# Antibody substitutions against a NifU domain protein

The target is NIF system FeS cluster assembly NifU C-terminal domain-containing protein.

Target sequence: MTVSETIIEDALETMRPFLKKDGGDVELVSYENKVVTLKLLGACSTCSISHFTMKAGLEETIKNMLPEVLEVLAVE

Starting antibody Fv, numbered sequentially along each chain: VH: EVQLVQSGAEVKKPGSSVKVSCKASGGSFSLVSFSWVRQAPGQGLEWMGAILLVFQVANYAQKFQGRVTITADESTSTAYMELSSLRSEDTAVYYCARFAIDEDHNAYWGQGTLVTVSS VL: NFMLTQPHSVSESPGKTVTISCTRSSGSNGKLSVQWYQQRPGSAPTTVIYEGSNRPSGVPDRFSGSIDSSSNSASLTISGLKTEDEADYYCQSVDLSRNEMIFGGGTKLTVL

A model of the two together, with the target as the first chain:
Amino acid sequence: MTVSETIIEDALETMRPFLKKDGGDVELVSYENKVVTLKLLGACSTCSISHFTMKAGLEETIKNMLPEVLEVLAVE
Amino acid sequence: EVQLVQSGAEVKKPGSSVKVSCKASGGSFSLVSFSWVRQAPGQGLEWMGAILLVFQVANYAQKFQGRVTITADESTSTAYMELSSLRSEDTAVYYCARFAIDEDHNAYWGQGTLVTVSS
Amino acid sequence: NFMLTQPHSVSESPGKTVTISCTRSSGSNGKLSVQWYQQRPGSAPTTVIYEGSNRPSGVPDRFSGSIDSSSNSASLTISGLKTEDEADYYCQSVDLSRNEMIFGGGTKLTVL
């Protein structure tokens, strides 16, 4: 795991308590070409408003900790 | 039942700023996000951004990036939206709204705050 | 450039059925899911359909929603029209690439 991927995982760990309270979780799929790809799990993956809210919150948190990130994508 | 009560109407000059408040009561404040949506006279709804309280971050529509600041005070259950560098086209009713992020599936809206920008 | 396009107005007689369309602009990928809001004059919007086809508690079953993936569109259908249904109707979706909520331009429903 690269230094950048470690920083991204640290950001996800900060957010996981909030995700788990809503019955959700998150998985880092990849970090390539300054694009972070995430998979939202559980309740976060099934409702479009919840999915939007969690993805937006995760992206802002990741970019605060690793500002060179260009984009954060959520996959199914 | 969730209720959202907003601050009163304001008249502003171009180039100034406005700060609108939205106080929530009934229900959980800590696990929700609050959006700000505006509606110019005779026009449609326009999303401005949100405060994602559980994550302690704000998220803004690109159109408003750099002019809008959305904050919240959990101790008073109040969200705020500040819009700077006001122009006449910013004249609108500003709504706060809590959109569903769980099994509730309801959206809760404040009564709206008219902001008039005129010289 | 993610946009939702609705007809400006629709009208129909009491007891009849009306359908309001909501078409997502080309170039957007991913599953289309929409919320539908009703707004009466002088009032804030209220939800009538969420996640394409679901009704919140208290919304009559004459309100229904559907998604047509092949045309990249959603529809709100109101059967058994009543004069109280006269309102503006907005579709809303999310743009995950820009992290924005997007509203359609709104449709004025007149019940004649």

All structures and changes in binding described here come from computation, not measurement.

## 1. VH A58Y + VH A100Y + VL E51Q

Q: VH A58 and A100 graze target E60 and I49, respectively, while VL E51 touches target C47 and hydrogen-bonds to S48. What do two tyrosines and a glutamine do?

A: They are expected to hurt greatly, so the starting design remains the incumbent. The mutant cannot be placed reliably on the target, leaving no contacts to explain the loss.

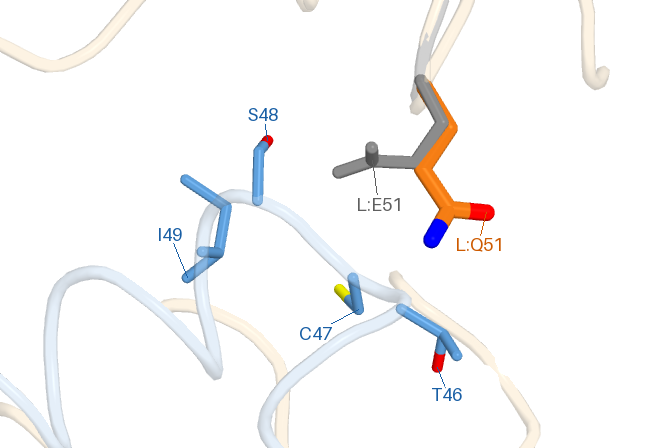
VL E51Q overlaid on the earlier pose near target T46 to I49, with the old side chain gray, the new orange and target residues blue. Only one of the repeated predictions is pictured each time, with dashes for its possible hydrogen bonds; only those that persist from model to model count as bonds in the text.

## 2. VL S97N

Q: VL S97, in CDR-L3, has no lasting target contact. How does asparagine fare?

A: It is predicted to be helpful, and the mutant becomes the incumbent. VL N97 rests against target L73 and hydrogen-bonds to the A74 backbone. The longer amide probably reaches a strand that serine cannot.

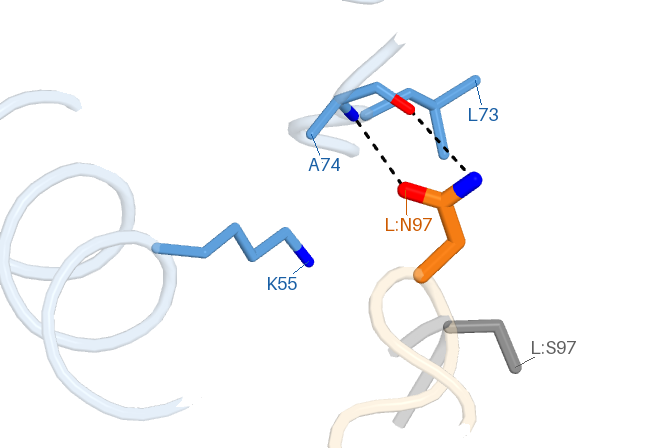
VL S97N with target K55, L73 and A74.

## 3. VL L96F

Q: VL L96 lies against target H51, K55 and A74. What happens with phenylalanine?

A: The mutant is expected to be a weaker binder and is dropped. VL F96 meets target H51, F52 and K55 but loses A74, and VL N97 leaves target L73. The ring may displace the loop from that strand.

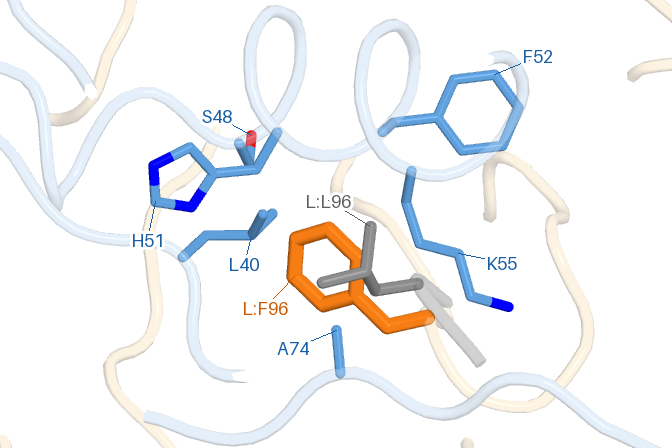
VL L96F with target H51, F52, K55 and A74.

## 4. VH A100W

Q: VH A100, in CDR-H3, has no consistent partner. Does tryptophan change anything?

A: It is predicted to be harmless but no improvement, so the incumbent stays. VH W100 reaches target S50, while its loop neighbors lose target I49 and T53. Gains and losses may cancel.

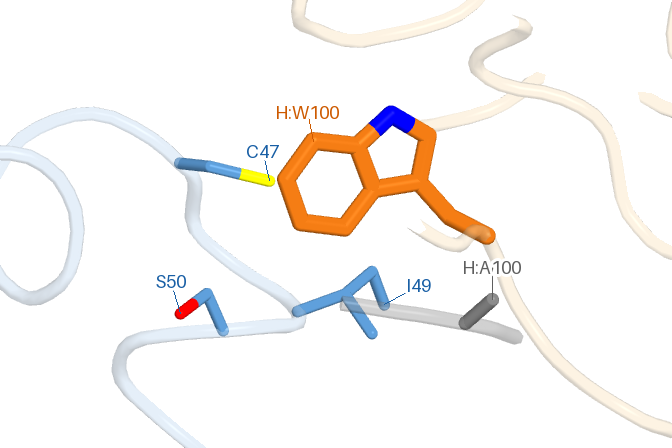
VH A100W with target C47, I49 and S50.

## 5. VL N99L

Q: VL N99, in CDR-L3, hydrogen-bonds to target K55 and E59. What follows from putting leucine here?

A: Leucine is expected to help and is carried forward. It nestles against target F52, K55 and A56. Covering this largely nonpolar patch of helix is probably worth more than the former hydrogen bonds.

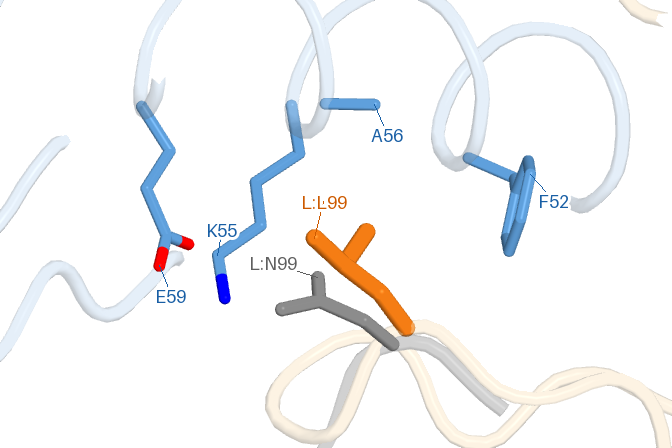
VL N99L with target F52, K55, A56 and E59.

## 6. VL G30T

Q: VL G30, in CDR-L1, only brushes target E76. How does threonine compare?

A: Predicted binding is about the same, and glycine stays. Threonine makes fuller contact with E76, but the target's last residue apparently offers little.

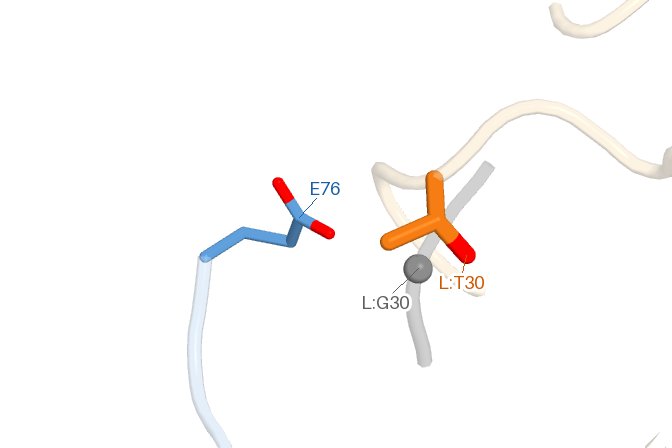
VL G30T with target E76, the old binder overlaid on the new pose.

## 7. VH F29S

Q: VH F29, in CDR-H1, makes no persistent target contact. What does serine do?

A: The substitution is predicted to be harmless, though it is not kept. Serine does not engage the target either, which likely explains the indifference.

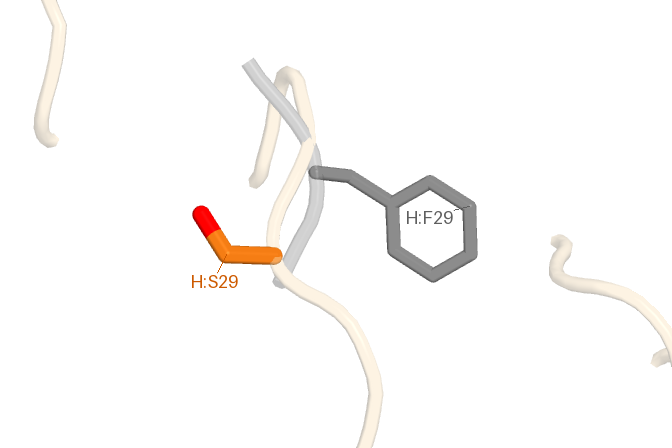
VH F29S, the old binder overlaid on the new pose, with no target residue near enough to draw.

## 8. VL E51R

Q: VL E51, in CDR-L2, touches target C47 and hydrogen-bonds to the S48 backbone. What comes of reversing its charge?

A: This is expected to hurt, so glutamate stays. Arginine lies along target C44, T46 and C47 without that bond. The site probably favors an acceptor for backbone NH groups, which arginine's side chain cannot supply.

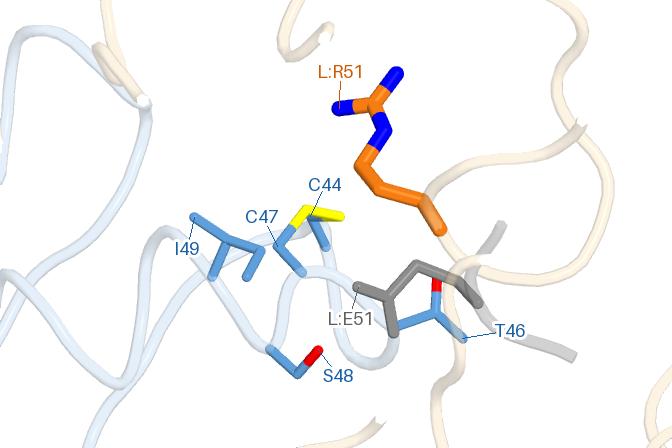
VL E51R with target C44, T46, C47 and S48.

## 9. VL S33A

Q: VL S33, in CDR-L1, hydrogen-bonds to the backbone of target T46. What if it becomes alanine?

A: The change is expected to be neutral, and the incumbent stands. Alanine sits against target T46, suggesting that the hydroxyl is dispensable.

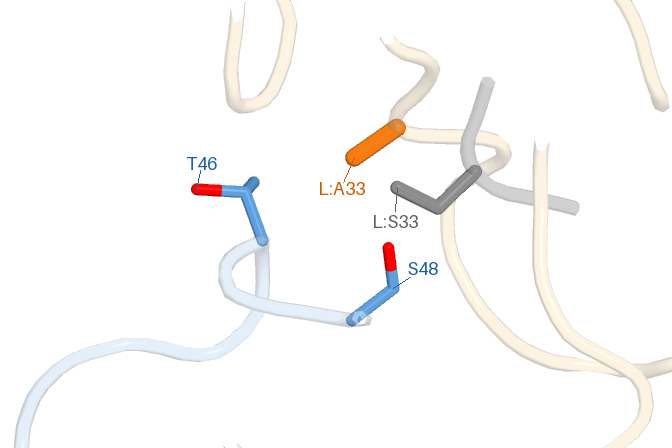
VL S33A with target T46 and S48.

## 10. VH L52K + VH N59T + VH A100P

Q: VH L52, in CDR-H2, contacts target T53 and A56, while VH N59 and A100 skim target A56 and I49, respectively. How do lysine, threonine and proline fare?

A: The combination is predicted to be harmful and is discarded. Lysine keeps only T53, the other two remain marginal, and VH F99 and VL M101 lose target I49. A charge in a nonpolar spot or a proline-stiffened loop could be responsible, but neither is isolated.

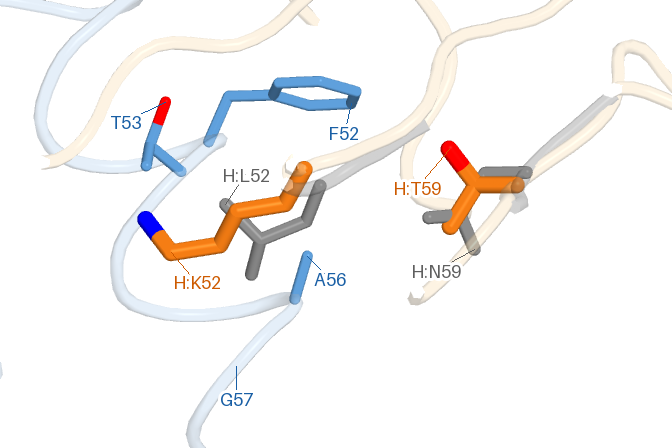
VH L52K + VH N59T with target F52, T53, A56 and G57.

## 11. VL V94T

Q: VL V94, in CDR-L3, abuts target S48 and F52. What does the similarly shaped threonine do?

A: A weaker binder is expected, so valine stays. Threonine touches the same residues, so the contacts do not explain the result. Burying a hydroxyl beside target F52 may be costly.

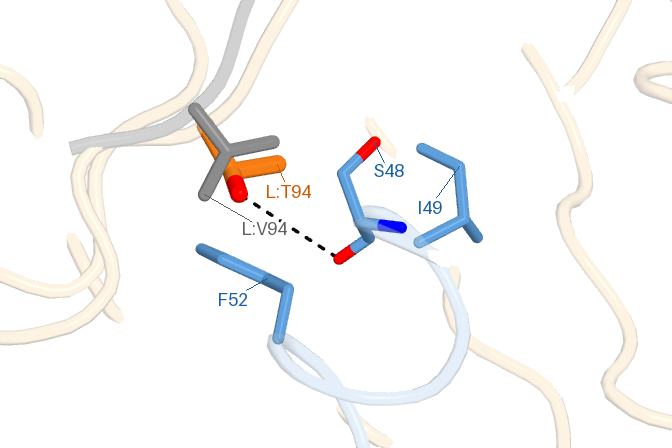
VL V94T with target S48, I49 and F52.

## 12. VH S33I + VH L52N + VL L99Y

Q: VH S33 grazes target F52 and T53, VH L52 contacts target T53 and A56, and VL L99 covers target F52, K55 and A56. What do isoleucine, asparagine and tyrosine bring?

A: Together they are expected to hurt, and none is kept. Isoleucine presses against F52 and T53, asparagine bonds to the T53 backbone, and tyrosine bonds to K55 and E59 but leaves F52. The new hydrogen bonds may not repay the loss of two leucines, although blame cannot be assigned singly.

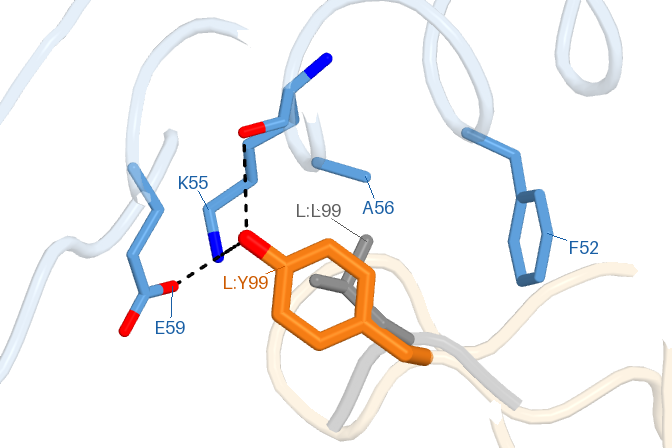
VL L99Y with target F52, K55, A56 and E59.

## 13. VL S33G + VL N97S + VL L99N

Q: VL S33 bonds to target T46, VL N97 engages target K55, L73 and A74, and VL L99 covers target F52, K55 and A56. What happens with glycine at 33 and the starting residues at 97 and 99?

A: The mutant is expected to be a weaker binder than the incumbent and is set aside. Glycine and serine scarcely reach the target, while asparagine bonds to K55 and E59 but loses F52. Undoing two earlier gains is the likely cause, with glycine's share unknown.

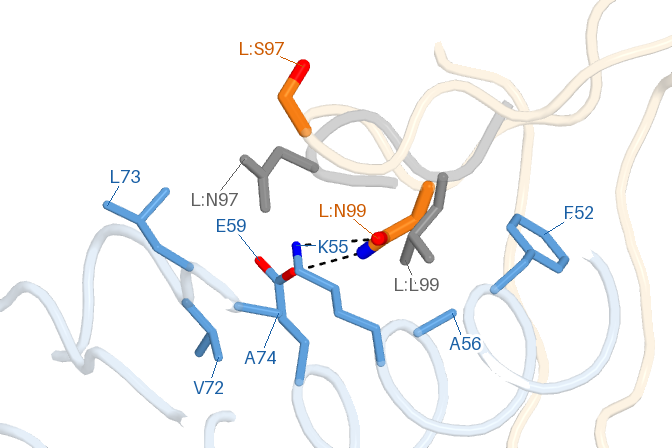
VL L99N + VL N97S with target F52, K55, E59, L73 and A74.

## 14. VL E100Q

Q: VL E100, in CDR-L3, has only glancing contact with target F52. Does removing its charge matter?

A: Little change in binding is predicted, and the incumbent remains. Glutamine is equally peripheral, so the charge seems unimportant here.

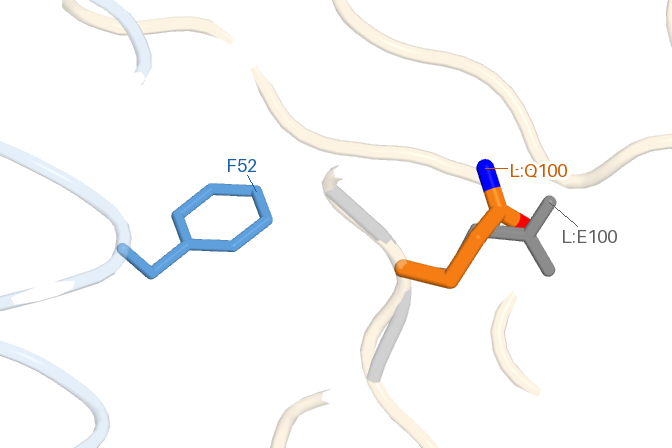
VL E100Q with target F52.

## 15. VH L31D + VH S33L + VL S33A

Q: In CDR-H1, VH L31 touches target F18 and VH S33 grazes target F52 and T53. VL S33 bonds to the target T46 backbone. How do aspartate, leucine and alanine fare?

A: The set is predicted to be helpful and gives the new incumbent. Aspartate only brushes target K21, but leucine meets F52. Alanine fits against target T46 and C47, with its backbone bonding to T46 and S48. VH H105 also gains target I49 and S50.

Since VL S33A alone is predicted to be neutral, the gain probably needs a VH substitution. Added cover on F52 is plausible but not isolated.

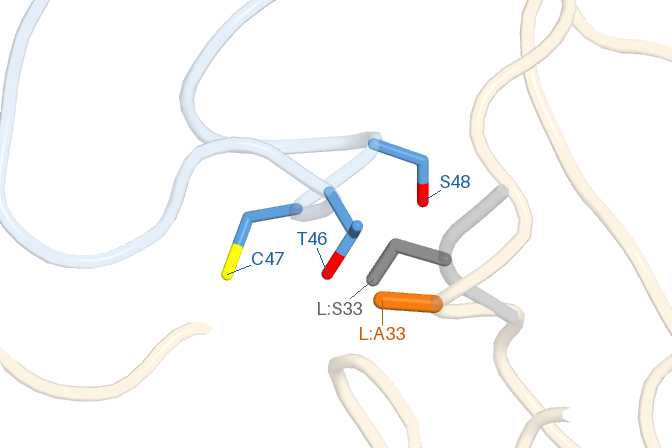
VL S33A with target T46, C47 and S48, the old binder overlaid on the new pose.

## 16. VL G30T

Q: VL G30 still skims target E76. What does threonine do in this incumbent?

A: It is expected neither to help nor to hurt, and is left out. Its backbone bonds to target E76. VL L32 gains contacts around target T46 while VL K31 loses them, perhaps an even trade.

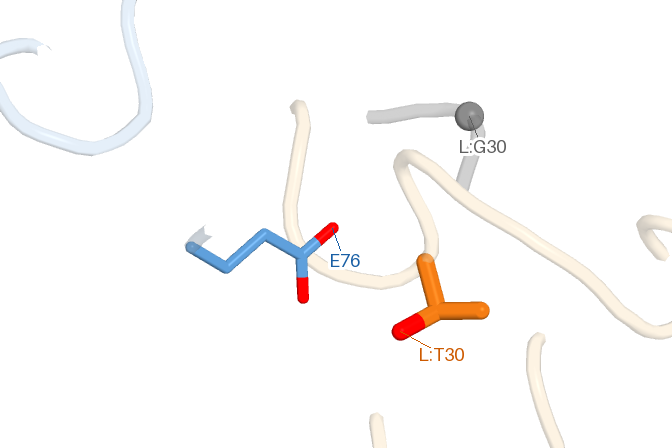
VL G30T beside target E76, the old binder overlaid on the new pose.

## 17. VL L99R

Q: VL L99 rests against target F52, K55 and A56. How does arginine compare?

A: The swap is predicted to be harmless but no gain, so leucine stays. Arginine keeps target A56 and forms salt bridges with E59 and E60, which may compensate for leaving F52.

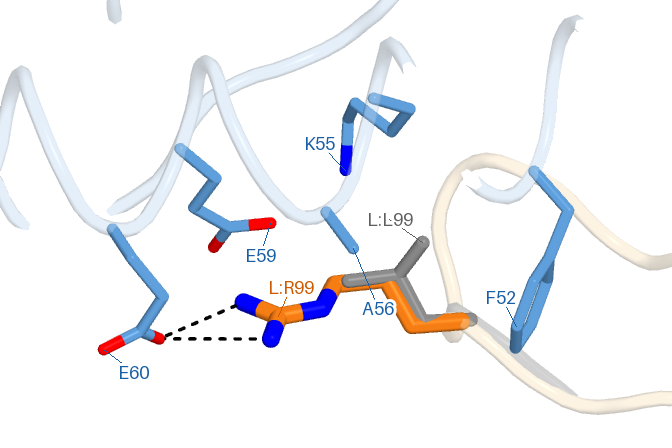
VL L99R with target F52, K55, A56, E59 and E60.

## The final design

The best design overall is mutant 15, which is expected to be a far stronger binder than the start. It carries VH L31D + VH S33L + VL S33A + VL S97N + VL N99L.

Final sequence: VH: EVQLVQSGAEVKKPGSSVKVSCKASGGSFSDVLFSWVRQAPGQGLEWMGAILLVFQVANYAQKFQGRVTITADESTSTAYMELSSLRSEDTAVYYCARFAIDEDHNAYWGQGTLVTVSS VL: NFMLTQPHSVSESPGKTVTISCTRSSGSNGKLAVQWYQQRPGSAPTTVIYEGSNRPSGVPDRFSGSIDSSSNSASLTISGLKTEDEADYYCQSVDLNRLEMIFGGGTKLTVL

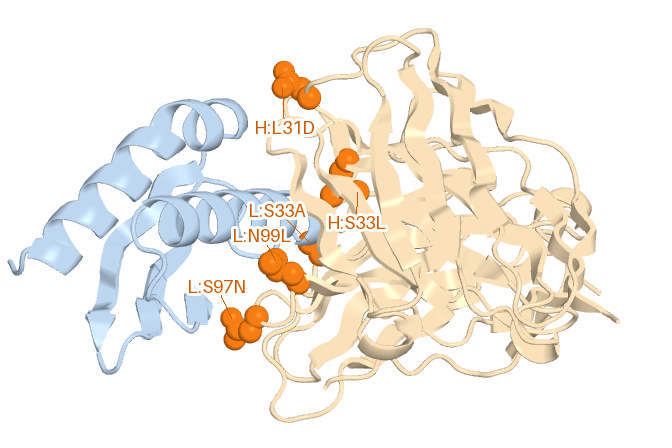
The final complex, with the target pale blue, the binder pale orange and side chains that differ from the start as orange spheres.

## What this target wants

The predictions favor nonpolar cover over the target's helical surface around I49, F52, T53 and A56. VH L33 and L52 join VL V94, L96, L99 and M101 around target F52. VH F99 covers target I49, and VH F55 and I101 extend the patch to target F18. At VL 99, leucine is favored over asparagine, and an arginine that reaches the target's glutamates does about as well as leucine.

The favored polar contacts largely involve target backbone. VL E51 bonds to target S48 through S50, VL N97 to target A74, and the main chain of the small VL A33 to target T46.

The predictions disfavor arginine at VL 51, threonine at VL 94 and phenylalanine at VL 96. Polar replacements for VH L52 also look risky, though they appear only in combinations. Taken singly, the substitutions at VH 29, VH 100, VL 30 and VL 100 offer no predicted gain, even when they add a contact.